Scientist: The target is a bacterial ribonuclease P protein component: MKKQGFSQQERMLKRPDFLECFARGRKKNSANFIIFYQDRRIGHPRIGITVSKKVGNAVRRNRIKRLLREFFRLHKALFLPGVDYSVVVKKGCSLNSFSDVVRELAPLLLRMRKSGNFKKKVATC

The starting antibody Fv, numbered sequentially along each chain, is: VH: QVQLVQSGAEVKKPGSSVKVSCKASGGNFRISETSWVRQAPGQGLEWMGSIILILDEENYAQKFQGRVTITADESTSTAYMELSSLRSEDTAVYYCARFTSRMRFHWGQGTLVTVSS VL: DIQMTQSPSSVSASVGDRVTITCRASQGVGKYLNWYQQKPGKAPKLLIYAVSNLQSGVPSRFSGSGSGTDFTLTISSLQPEDFATYYCQQYLDGTTFGQGTKVEIK

Predicted starting complex, target first:
Amino acid sequence: MKKQGFSQQERMLKRPDFLECFARGRKKNSANFIIFYQDRRIGHPRIGITVSKKVGNAVRRNRIKRLLREFFRLHKALFLPGVDYSVVVKKGCSLNSFSDVVRELAPLLLRMRKSGNFKKKVATC
Amino acid sequence: QVQLVQSGAEVKKPGSSVKVSCKASGGNFRISETSWVRQAPGQGLEWMGSIILILDEENYAQKFQGRVTITADESTSTAYMELSSLRSEDTAVYYCARFTSRMRFHWGQGTLVTVSS
Amino acid sequence: DIQMTQSPSSVSASVGDRVTITCRASQGVGKYLNWYQQKPGKAPKLLIYAVSNLQSGVPSRFSGSGSGTDFTLTISSLQPEDFATYYCQQYLDGTTFGQGTKVEIK
């Protein structure tokens, strides 16, 4: 059963927002990803996905984007409220399946929750 | 504090090319997007394109696609803009600028390029 | 490319007047809109970012408003130092500037 909330479209970062994550966010690395993340204090989590042409052809790049969007959709609980995540796919990315994505990203996101010390606070307007 | 220092003024003949440099100090060059904006005498601001190294990405305004090439050298923190097949209407001040990081807008001092026969 | 249309092209006003400059985008740009002031011989200076946020050091007589495709820069009480050209800028998709509005003091 899906929870009420923002649509998938509203949960995706616009390019200016994920560039802001580059400039001001914290960074974590994994084998295939660099993830910049920034606490905005209020709202739902948002994700931006970057796959440069050097990662592969259009079919390969679109597959990786689809896998990451599906991961965000199915594993929202791993993503902190009020945090923007900008995911950069590394050159030479070797991911082949959704389970590969989960195996790599889930532990990384759990570590971000611990290191970030994010508190549930009502955002002030 | 970010500073953007550009190369000096140039005078060019029609049909030639010009390459303007923009050296950044401060900030992180690899994650910063550097844009090029020009302004002809008495005219408005015109974005030409940009480069950002972490994304391995160059973007160009449609008007300049095919005539402009934007590159960067991370080891010197320097971006370059090359405009080919120059015409008299390309006479302008060319700025490098950054639009990211807290919505801050850092501009270079500008480079006058004069195209005359 | 997203087109940005400013109005008016120029305005001549007296010290103390309220000046309003509008900017229309060819498609929605959300909050990804800035306003700049440019004086002759100088690079542009950021006044307003993300539609309505005043940049540090900018006088409170400047304000921005709008949403979607329609945006406004207001100078509540024009001062002699406000003689300049003003530009809107969208940065949602690439970047595009309005053609500018020249503000002249009578």

How does it sit?

Colleague: Every structure and binding effect here is computed rather than measured. Heavy-chain I31, I52, I54 and L55 gather around the target's helical F22, while heavy-chain E33 and E57 form salt bridges with target R15, and D56 with target K54. Light-chain Y32, Y91 and L92 cover target K14, P16 and D17.

Scientist: Assess whether heavy-chain L55M/R102N damages binding.

Colleague: It doesn't; predicted binding improves, and this becomes the working design. In CDR-H2, M55 keeps leucine's contacts with target F22 and T50. In CDR-H3, N102 keeps the backbone hydrogen bond to target E20 but removes a positive charge beside target R24. Less repulsion may help, though neither swap is tested alone.

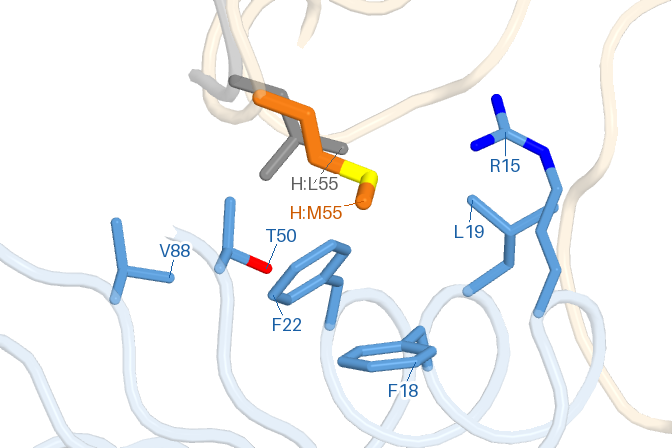
Heavy-chain L55M near target F18, F22 and T50, with the old side chain gray, the new one orange and target residues blue. The close-ups each come from a single predicted structure, whose polar contacts are dashed; the text counts only contacts that most of the models share.

Scientist: Claim: heavy-chain I31E with light-chain Y32W binds about as well as the working design. True or false?

Colleague: False; it is predicted to bind worse. Both sit in CDR1 loops. E31 still touches target F22, but puts a charge against an aromatic ring. W32 keeps target P16 and loses tyrosine's hydrogen bond to D17. Either could be responsible.

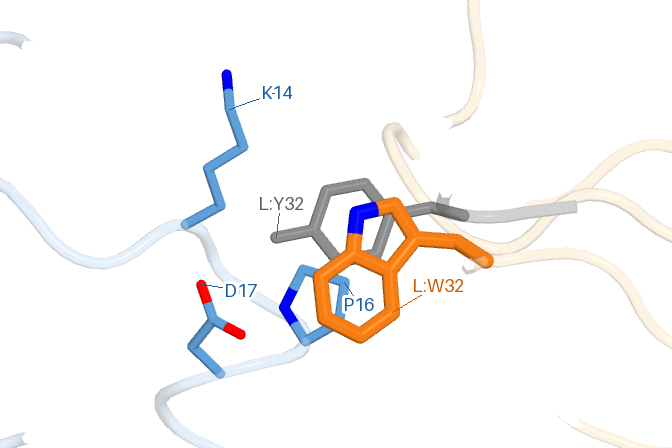
Light-chain Y32W beside target K14, P16 and D17.

Scientist: How does heavy-chain D56G with light-chain Y32L compare?

Colleague: It falls far short in predicted affinity, with no reliable pose. Glycine removes the side chain now touching target S52 and may loosen CDR-H2. Leucine lacks the hydroxyl that tyrosine offers target D17.

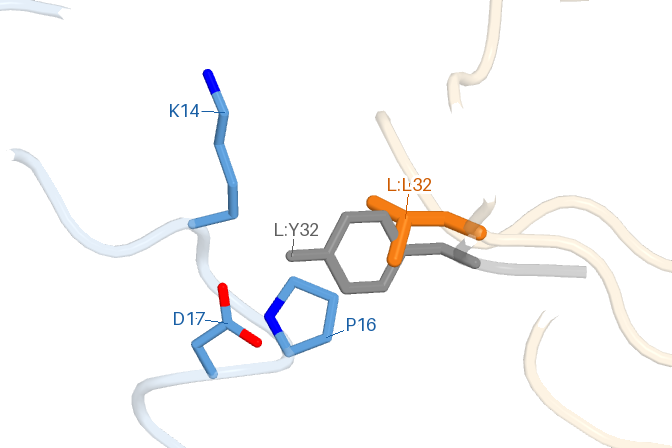
Light-chain Y32L, laid onto the earlier design's pose, with target K14, P16 and D17.

Scientist: Is heavy-chain I31L/E33F with light-chain L92E likely to be harmful?

Colleague: Yes, likely very harmful; the model cannot place it confidently. In the working design, I31 touches target F22, E33 meets R15 and L19, and L92 in CDR-L3 lies against K14. A bulky phenylalanine might crowd the interface, but the swaps can't be separated.

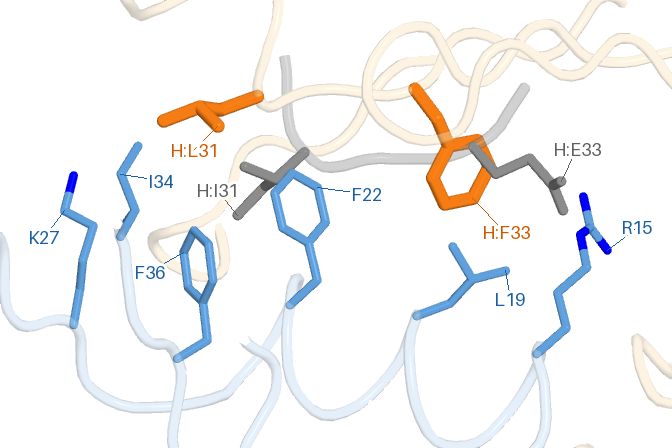
Heavy-chain I31L/E33F near target R15, L19 and F22.

Scientist: Would heavy-chain E57D hurt the binder's grip?

Colleague: Yes, it is expected to weaken binding. This CDR-H2 residue forms a salt bridge with target R15 either way, so the contacts don't explain the loss. Perhaps the shorter aspartate reaches it less comfortably.

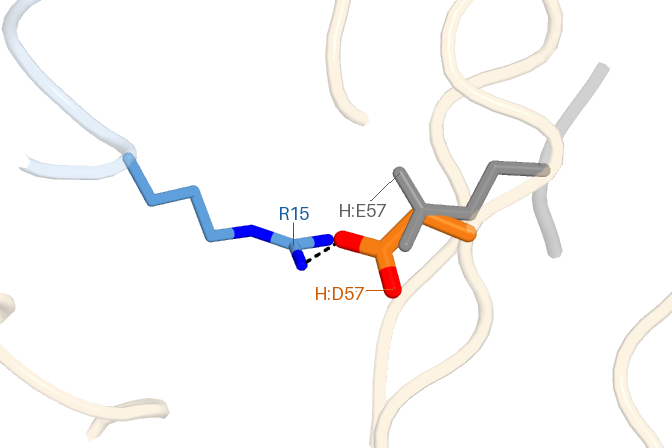
Heavy-chain E57D with target R15.

Scientist: Assess whether heavy-chain D56Y damages binding.

Colleague: It does; predicted binding suffers. Tyrosine keeps the contact with target S52 and adds K54, while heavy-chain M103 gains target P16. Extra contact isn't enough, possibly because an acid better suits this lysine-rich patch.

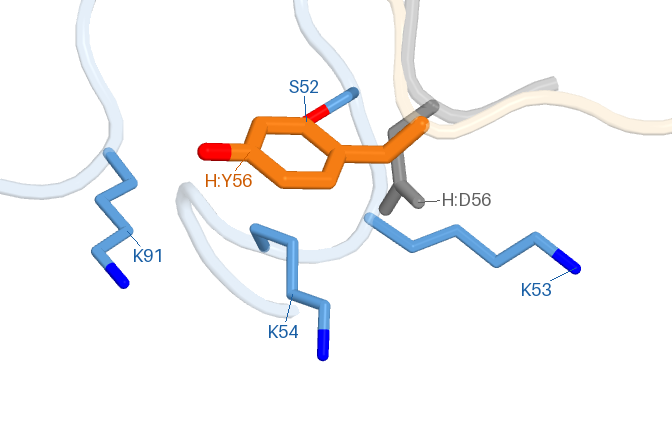
Heavy-chain D56Y beside target S52, K53 and K54.

Scientist: Claim: heavy-chain N59E/F99W binds about as well as the working design. True or false?

Colleague: False; modelled binding is far worse, and the pose is uncertain. N59 in CDR-H2 only grazes target R15, whereas F99 in CDR-H3 rests against L19 and E20. Tryptophan may be too large there, though the new acid could also contribute.

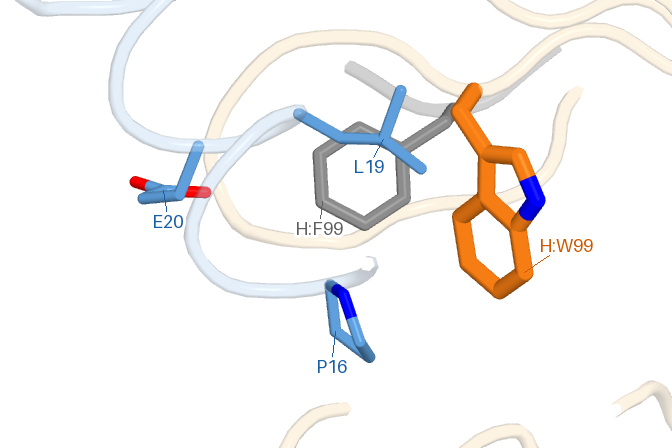
Heavy-chain F99W with target P16, L19 and E20.

Scientist: How does heavy-chain I31L/N102D with light-chain Y91N compare?

Colleague: It falls well short in the predictions, without a dependable pose. L31 reshapes the side chain meeting target F22, D102 would put an acid near target E20, and N91 removes the CDR-L3 ring lying on target P16. None can be blamed alone.

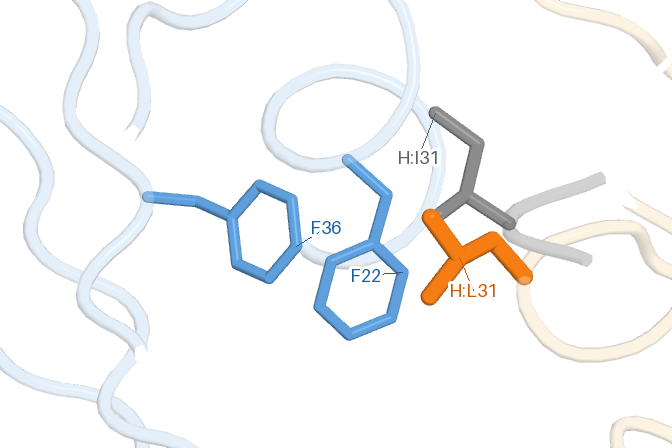
Heavy-chain I31L near target F22 and F36.

Scientist: Is light-chain Y91F likely to be harmful?

Colleague: No, likely neutral, and the working design stays. Phenylalanine covers target P16 as tyrosine does, suggesting the hydroxyl is dispensable. Heavy-chain N102 gains a hydrogen bond to target R24 without a clear predicted benefit.

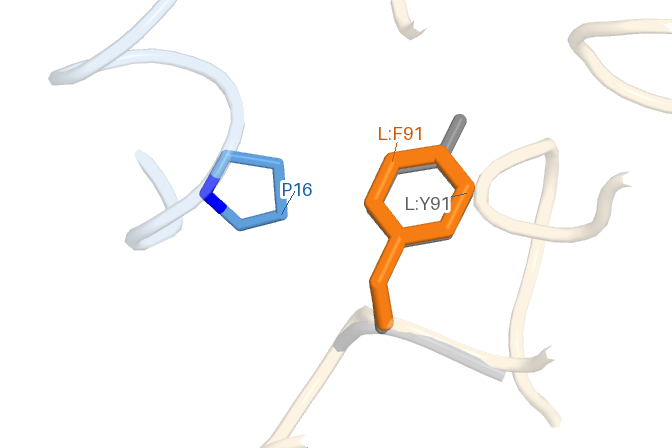
Light-chain Y91F against target P16.

Scientist: Would heavy-chain I52P hurt the grip?

Colleague: Yes, it is predicted to weaken binding greatly, leaving no trustworthy pose. Isoleucine touches target F22. Proline has less reach and constrains the backbone, so it may distort CDR-H2.

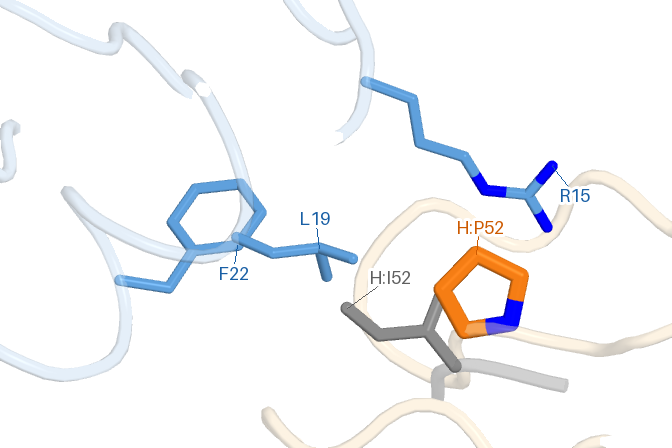
Heavy-chain I52P near target R15, L19 and F22.

Scientist: Assess whether heavy-chain I31Y damages binding.

Colleague: It doesn't; computed binding improves, so Y31 joins the working design. Isoleucine touches target F22, whereas tyrosine reaches the strands, lying against F36 and hydrogen-bonding to K27. A ring with a polar tip seems to suit that mixed surface.

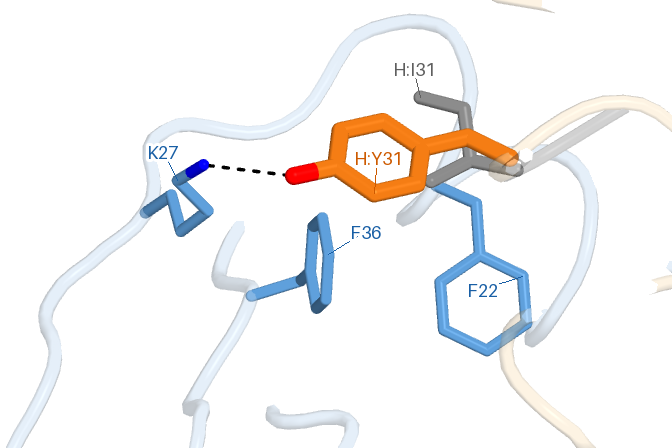
Heavy-chain I31Y with target F22, K27 and F36.

Scientist: Claim: heavy-chain E33Q with light-chain K31S/L92S binds about as well as the working design. True or false?

Colleague: False; it is predicted to bind better, and all three swaps carry forward. Q33 gives up the salt bridge to target R15 but keeps L19. S31 in CDR-L1 drops lysine's faint contact with target D17, and S92 trades nonpolar contact with target K14 for a hydrogen bond. Heavy-chain M55 and E57 settle against R15, while I52 shifts from target F22 to L19. The credit belongs to the combination.

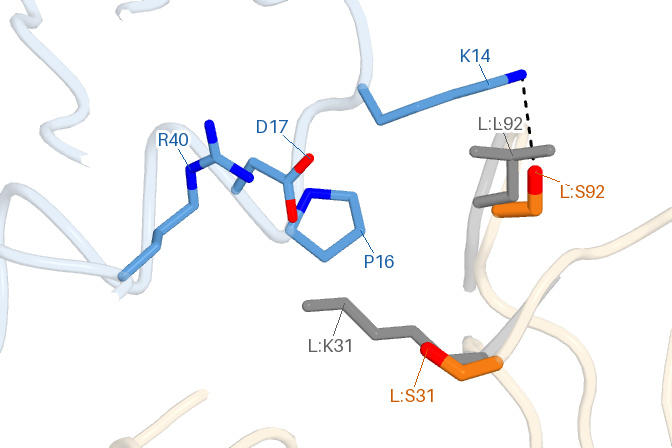
Light-chain L92S/K31S near target K14, P16 and D17.

Scientist: How does heavy-chain N102A compare?

Colleague: It closely matches the working design in predicted affinity, so N102 stays. Alanine loses the contact and hydrogen bond with target R24 but retains the backbone hydrogen bond to E20. The asparagine side chain apparently adds little.

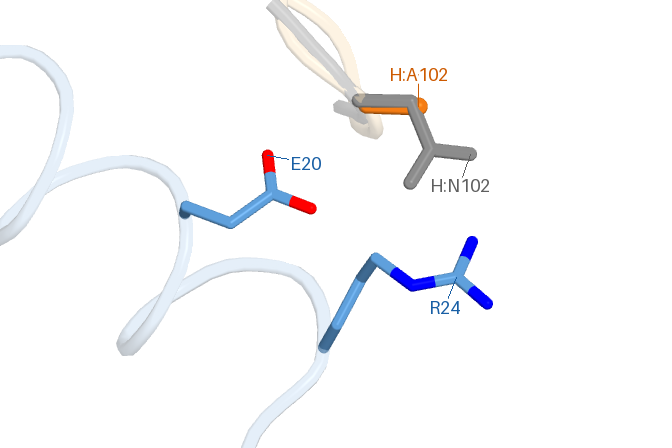
Heavy-chain N102A beside target E20 and R24.

Scientist: Is heavy-chain E57N with light-chain Y32R likely to be harmful?

Colleague: Yes, likely very harmful. N57 replaces the salt bridge to target R15 with a hydrogen bond. R32 gains a salt bridge to target D17 but loses K14, and heavy-chain M55, F99 and S101 also shed contacts. The new charge pair doesn't appear to compensate.

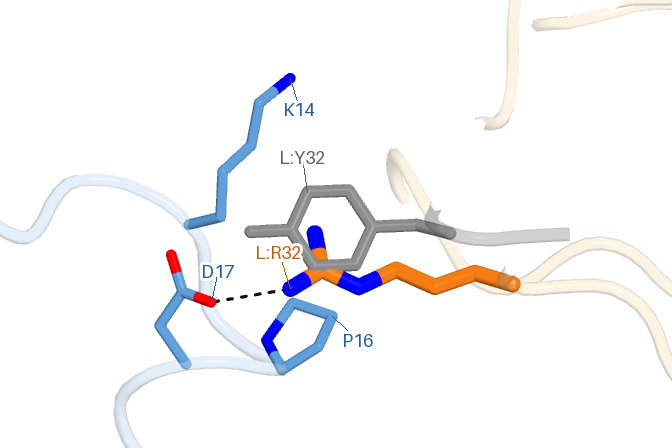
Light-chain Y32R with target K14, P16 and D17.

Scientist: Would heavy-chain I52P hurt the grip of the current working design?

Colleague: Yes, predicted binding is much weaker here too. Proline touches target R15 instead of L19, while heavy-chain M55 and E57 no longer lie snugly against R15. That fits a disturbed CDR-H2.

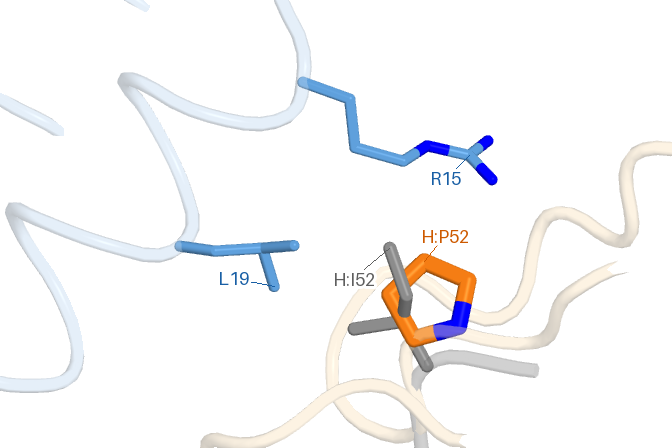
Heavy-chain I52P near target R15 and L19.

Scientist: Assess whether heavy-chain F99R/N102A damages binding.

Colleague: It does; modelled binding suffers. Phenylalanine spans target P16, L19 and E20, while arginine keeps only L19. A102 touches P16 and E20, but heavy-chain M103 loses its P16 contact and backbone hydrogen bond to E20. Since N102A alone is about neutral, F99R is the likelier cause.

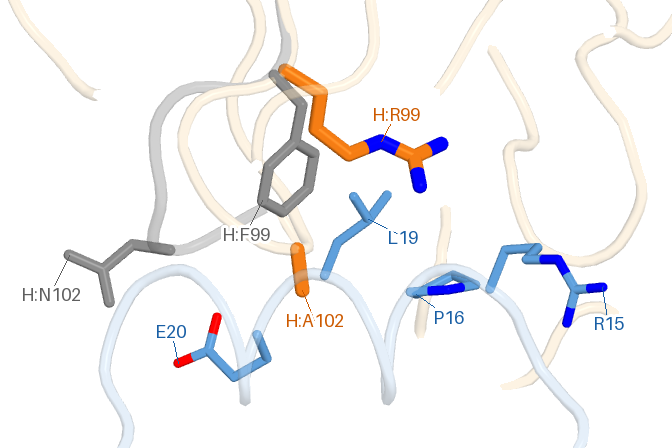
Heavy-chain F99R/N102A, with the old binder laid onto the new pose, near target P16, L19 and E20.

Scientist: Which design is best overall?

Colleague: The one with heavy-chain I31Y/E33Q/L55M/R102N and light-chain K31S/L92S. It has a confident modelled interface and is predicted to bind far better than the start: VH: QVQLVQSGAEVKKPGSSVKVSCKASGGNFRYSQTSWVRQAPGQGLEWMGSIILIMDEENYAQKFQGRVTITADESTSTAYMELSSLRSEDTAVYYCARFTSNMRFHWGQGTLVTVSS VL: DIQMTQSPSSVSASVGDRVTITCRASQGVGSYLNWYQQKPGKAPKLLIYAVSNLQSGVPSRFSGSGSGTDFTLTISSLQPEDFATYYCQQYSDGTTFGQGTKVEIK

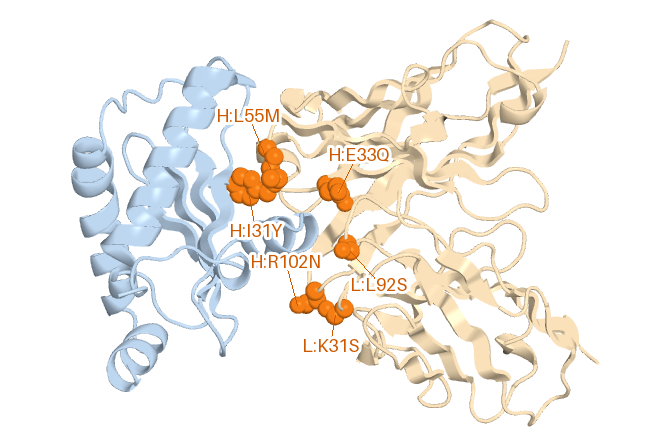
The final complex, with the target pale blue, the binder pale orange and side chains that differ from the start as orange spheres.

Scientist: What does this target want from a binder?

Colleague: The predictions favor nonpolar cover for its helix and neighboring strands: heavy-chain I52 on L19, I54 and M55 around F22, and F99 across P16, L19 and E20. They favor tyrosine at heavy-chain 31 for target K27 and F36, and an aromatic ring at light-chain 91 for P16.

Among polar contacts, they favor heavy-chain E57 for target R15, D56 near S52 and K53, and light-chain Y32 for D17, although Y32 is only ever swapped alongside other residues. Heavy-chain 102 bonds to target E20 through its backbone and accepts neutral asparagine or alanine. Heavy-chain Q33 and light-chain S31 and S92 are favored as a set.

On the heavy chain, the predictions argue against proline at 52, tyrosine at 56, a shorter acid at 57 and probably arginine at 99.